Q: What surface does this nanobody cover on its target, the bacterial protein FlgN?

The target sequence is: MEASTLLDAHVQAKRIYNLLNEVMDVSRQMAEAMDRNDQVAIQMLVSMREEPIHKLRQARRVLKEQREALEPETARRLTQLLNGEEAETEAEAPLAAQVGANRRLLAQILELDQVLNRKMTREKSVYK

The starting nanobody is: QVQLVESGGGLVQAGGSLRLSCAVSGRTSLIEYMGWFRQAPGKEREFVAGIDLSDGSTYVADSAKGRFTISRDNAKNSVYLQMDSLKPEDTALYYCAASWMPWGPDDPNERTYAYWGQGTQVTVSS

A: It covers a helical face where hydrophobic side chains lie beside a basic stretch, FlgN's R57, R60 and K64. Acidic residues in the binder's CDR1 and CDR2 meet those charges, while CDR3 lies across the hydrophobic part. All structures and binding outcomes here are computed predictions, not measurements. Numbering runs sequentially along each chain rather than by an antibody scheme.

Q: Each step modifies the best design so far, the template. What does D52N+R111Y do to the starting nanobody?

A: Predicted binding is weaker. Binder D52 forms salt bridges with target R60 and K64, while binder R111 only grazes target L110. The variant cannot be placed reliably, so blaming the lost negative charge is only an inference.

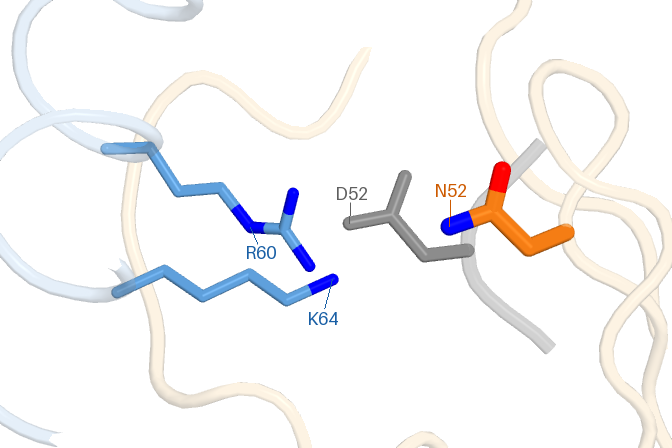
D52N is shown near target R60 and K64, with the old side chain gray, the new one orange and target residues blue. Throughout, dashed lines are the polar contacts of just the one model drawn; a bond that most other predictions lack is treated as absent in the text.

Q: What about E32D+S54D+M101L+T112N?

A: Predicted affinity rises, and this becomes the template. Binder D54 forms salt bridges with target R60 and R61, which serine hardly reaches, and D32 keeps the bridge to target R57. Binder N112 gains a hydrogen bond to target R103, while L101 loses methionine's close fit against target L20, L56 and L106. Adding an acid beside two arginines plausibly helps, but no change is isolated.

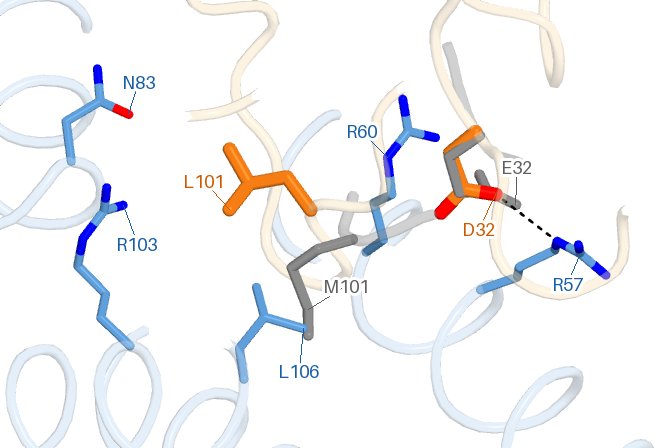
M101L and E32D are shown with target R57, R60, N83, R103 and L106, the old binder overlaid on the new pose.

Q: And I31V+M34V?

A: The calculation favors it, so both changes carry forward. Binder residue 31 only brushes target R57 either way, and residue 34 makes no lasting contact. The contacts do not explain the gain.

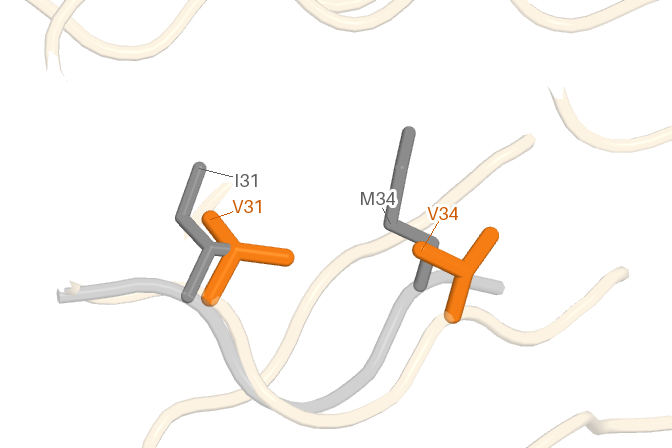
I31V and M34V are shown, with no target residue near enough to draw.

Q: How does Y33N+Y115Q fare?

A: It is a far poorer predicted binder, so the template stays. Binder N33 turns a slight contact with target R60 into a hydrogen bond, and Q115, like the tyrosine, only skims target D113. Little here accounts for the drop, though the rings may support the loops.

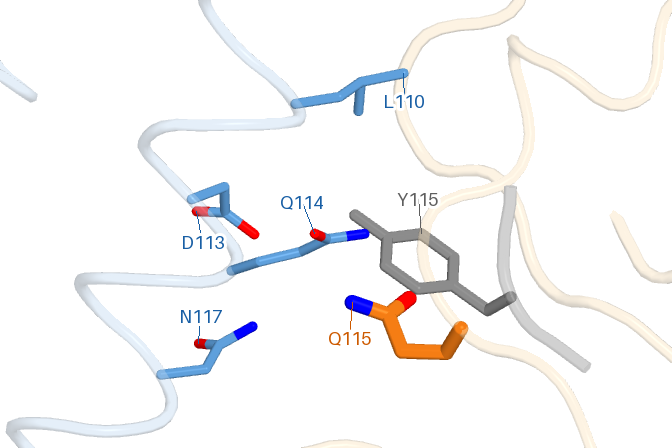
Y115Q is shown with target L110, D113, Q114 and N117.

Q: What happens with R27F+D107L?

A: Predicted affinity falls. Binder F27 rests against target M30, V46, R49 and N117, removing a positive charge near that arginine but giving up a salt bridge to target D113. Binder L107 loses aspartate's contact with target N83, and the bridge from D52 to target K64 also goes. The new packing may not repay those losses.

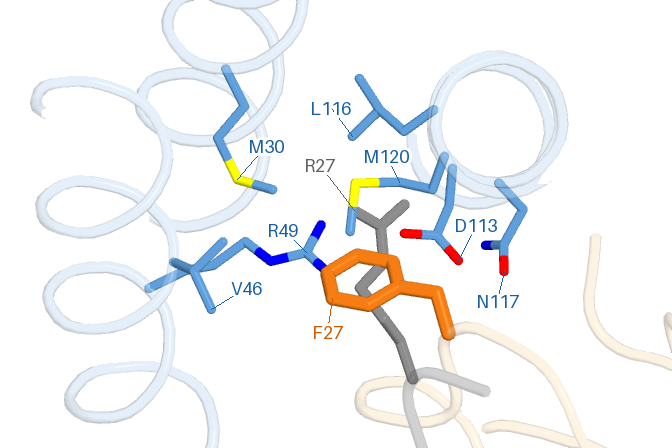
R27F is shown among target M30, V46, R49, D113 and N117.

Q: And the step D55N+Y115R?

A: It is far inferior by the score. Binder N55 loses the salt bridge to target K64, as does the unchanged D52. Binder R115 drops tyrosine's light contacts with target L110 and D113. Losing both bridges to the lysine is a likely cost, though either change could be responsible.

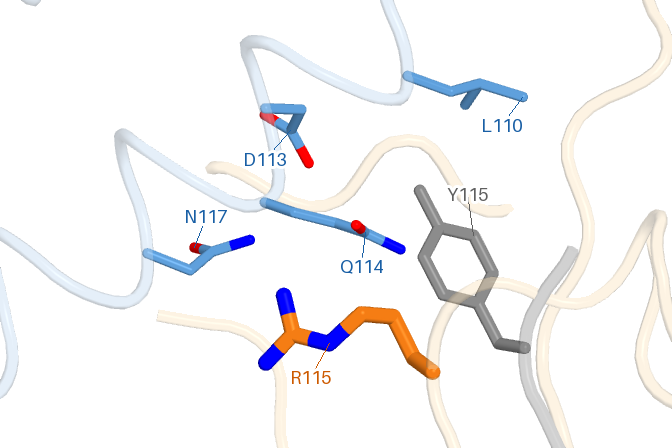
Y115R is shown with target L110, D113, Q114 and N117.

Q: What does D54V+N112S do?

A: Predicted binding is much weaker. Valine cannot keep binder D54's salt bridge to target R61, and S112 makes only glancing contacts, as asparagine does. This suggests the acid matters, without separating the two changes.

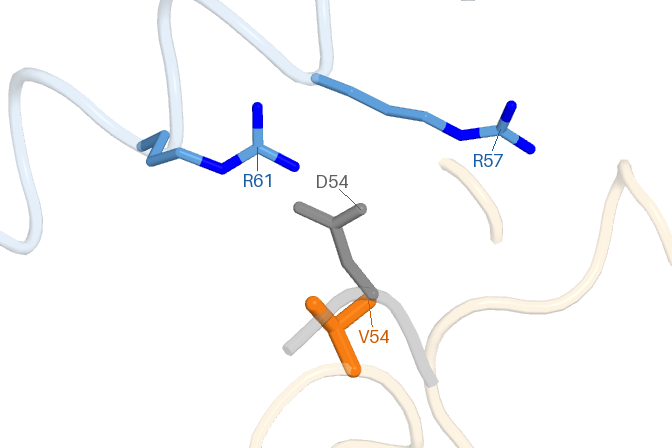
D54V is shown beside target R57 and R61.

Q: How about W100F+D107N?

A: This is a better predicted binder and becomes the template. The pose shifts, and binder F100 keeps tryptophan's contacts with target L56 and L106 while exchanging L20 and V23 for I53. Binder N107 lets go of target N83, L101 settles against target L56, and V31 gains a backbone hydrogen bond to target R57. The smaller ring may seat the loop better, although removing the charge at 107 could also contribute.

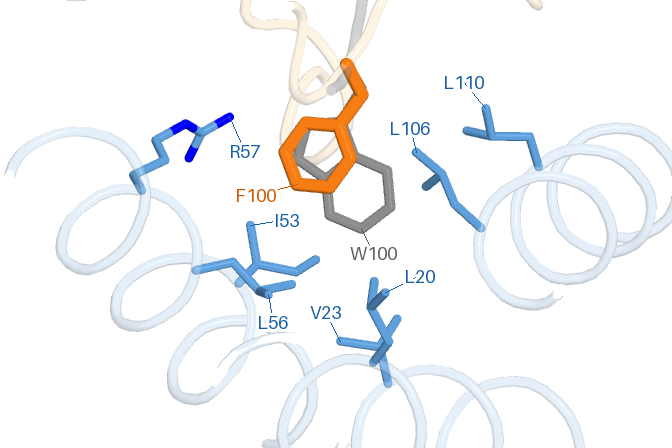
W100F is shown among target L20, V23, I53, L56 and L106.

Q: What comes of D52W+D55N?

A: Predicted affinity falls sharply. Binder W52 leans on target R60 in place of salt bridges to R60 and K64, and N55 keeps only a faint contact with that lysine. Binder D54 also loses its bridge to target R61. Bulk seems a poor substitute for charge here.

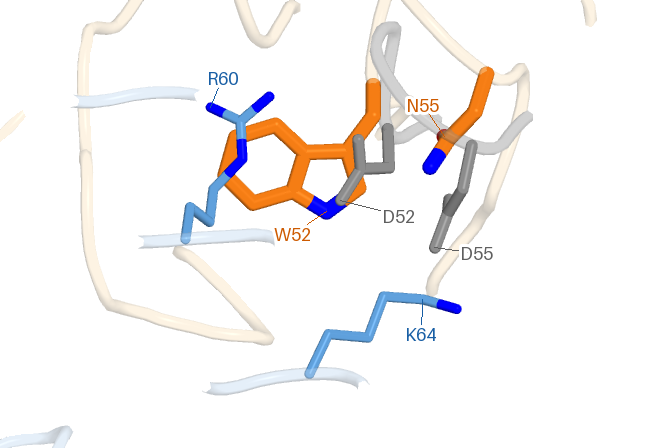
D52W and D55N are shown with target R60 and K64.

Q: And F100V+P102G?

A: The calculation strongly disfavors it. In a shifted pose, binder V100 merely grazes target I53, where phenylalanine fits against I53, L56 and L106. Binder G102 keeps the backbone hydrogen bond to target R60 but loses proline's packing there. Less hydrophobic bulk and a looser loop could both hurt.

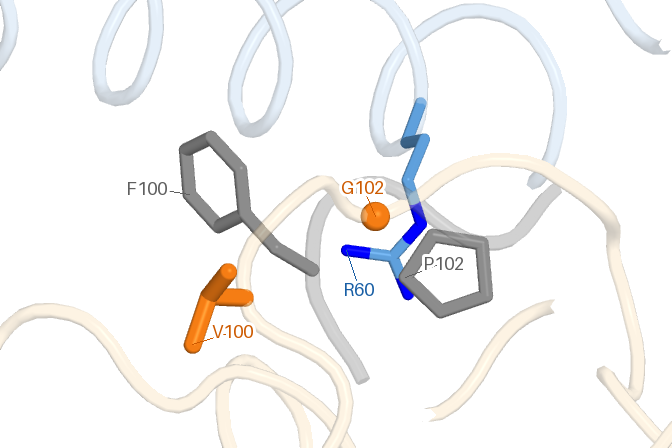
F100V and P102G are shown near target R60, the old binder overlaid on the new pose.

Q: What about F100V+G104N?

A: Predicted binding is much weaker. The pose moves, and binder V100 lies against target L106 and L110, giving up I53 and L56. Binder N104 brushes target R60 instead of T79 and N83. Both steps with V100 do badly, which points toward the missing ring, though neither tests it alone.

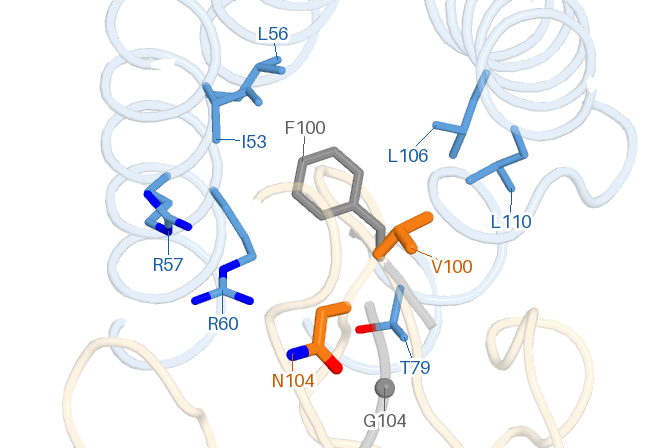
F100V and G104N are shown with target I53, L56, R60, T79, L106 and L110.

Q: How does V31I+F100P+P102G+G104D compare?

A: By the score, it is far inferior to the template. Binder D104 gains a salt bridge to target R103, but I31 and G102 lose backbone hydrogen bonds to target R57 and R60, respectively. Binder P100 meets target L106 and L110, leaving I53 and L56. The new bridge apparently cannot offset the rest.

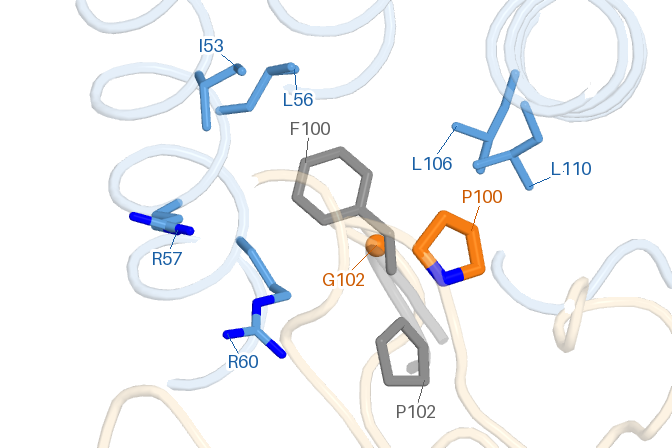
F100P and P102G are shown with target I53, L56, R57, R60, L106 and L110.

Q: What follows from R27G+D32G+D54E+Y115R?

A: Predicted affinity falls steeply. Binder E54 bridges to target R57 and R61 in a shifted pose, but G32 trades its own bridge to target R57 for a backbone hydrogen bond to R60. Binder G27 loses contact with target V46, and R115 loses tyrosine's hydrogen bond to target D113 and its fit against N117. Two glycines may also loosen CDR1.

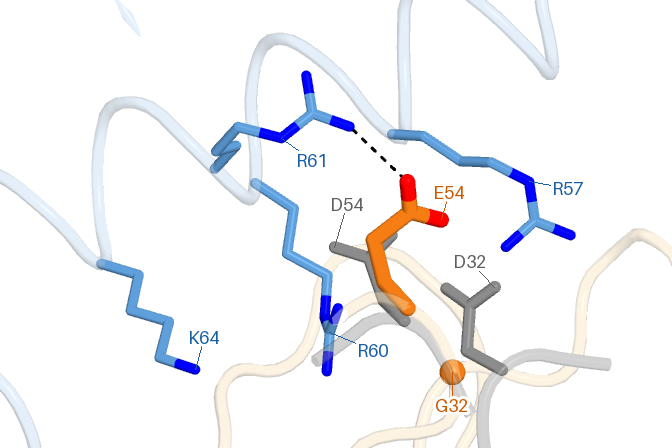
D54E and D32G are shown with target R57, R60, R61 and K64.

Q: And P102G+G104N?

A: It is a poorer predicted binder. Binder N104 gains a hydrogen bond to target N83, but G102 loses both the packing and the backbone bond to target R60. Binder L30 and V31 lose contacts too. Proline's rigidity may help hold the interface together.

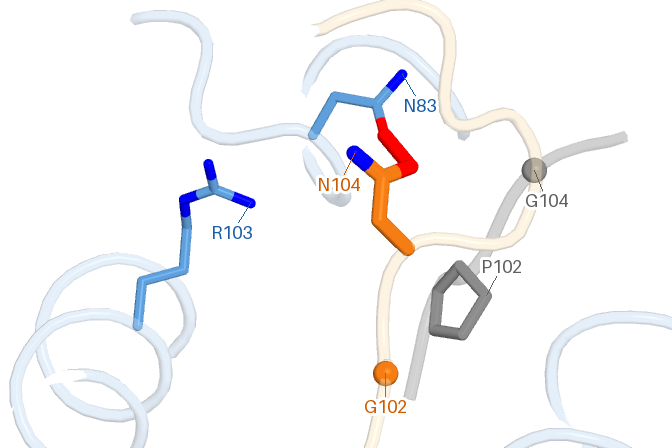
G104N and P102G are shown with target N83 and R103, the old binder overlaid on the new pose.

Q: What does D52E+G104F give?

A: It is strongly disfavored by the calculation. Binder E52 keeps the bridge to target K64 but not R60, and F104 lodges against target L63 as the pose shifts. The longer acid may fit less well, or the ring may displace the loop.

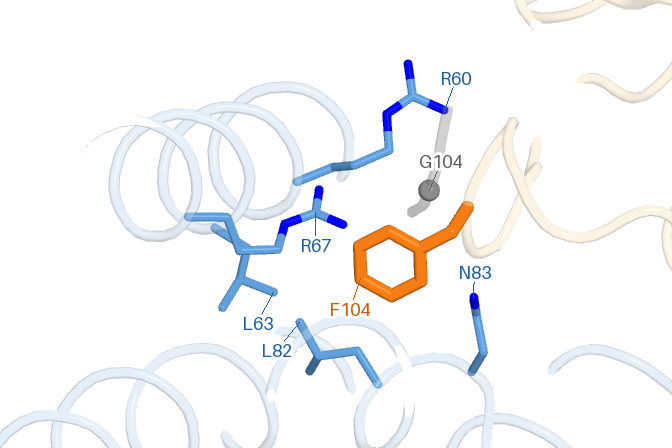
G104F is shown with target R60, L63, R67, L82 and N83, the old binder overlaid on the new pose.

Q: Which design is best overall?

A: It carries I31V+E32D+M34V+S54D+W100F+M101L+D107N+T112N. Its predicted binding is much stronger than the starting nanobody's, and its interface is modelled with confidence.

Its sequence is: QVQLVESGGGLVQAGGSLRLSCAVSGRTSLVDYVGWFRQAPGKEREFVAGIDLDDGSTYVADSAKGRFTISRDNAKNSVYLQMDSLKPEDTALYYCAASFLPWGPDNPNERNYAYWGQGTQVTVSS

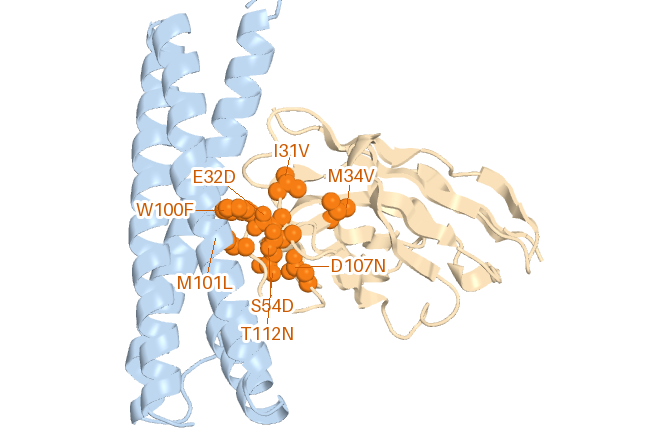
The final complex shows the target in pale blue and the binder in pale orange, with changed side chains as orange spheres.

Q: So what does FlgN want from a binder?

A: The predictions favor short acids at binder positions 32, 52, 54 and 55, facing target R57, R60, R61 and K64. Alongside them, they favor hydrophobic side chains: binder L30, F100 and L101 cover the patch around target I53, L56 and L106, and binder W103 reaches target I16, L63 and L82. They also favor keeping the binder's P102 and G104, probably for loop shape, and Y115 against target D113 and N117.

Designs that neutralize the CDR2 acids, remove the aromatic ring at 100 or 115, put glycine at 102 or enlarge 104 are all disfavored, even when new contacts appear. Since every step combines changes, each positional preference remains an inference.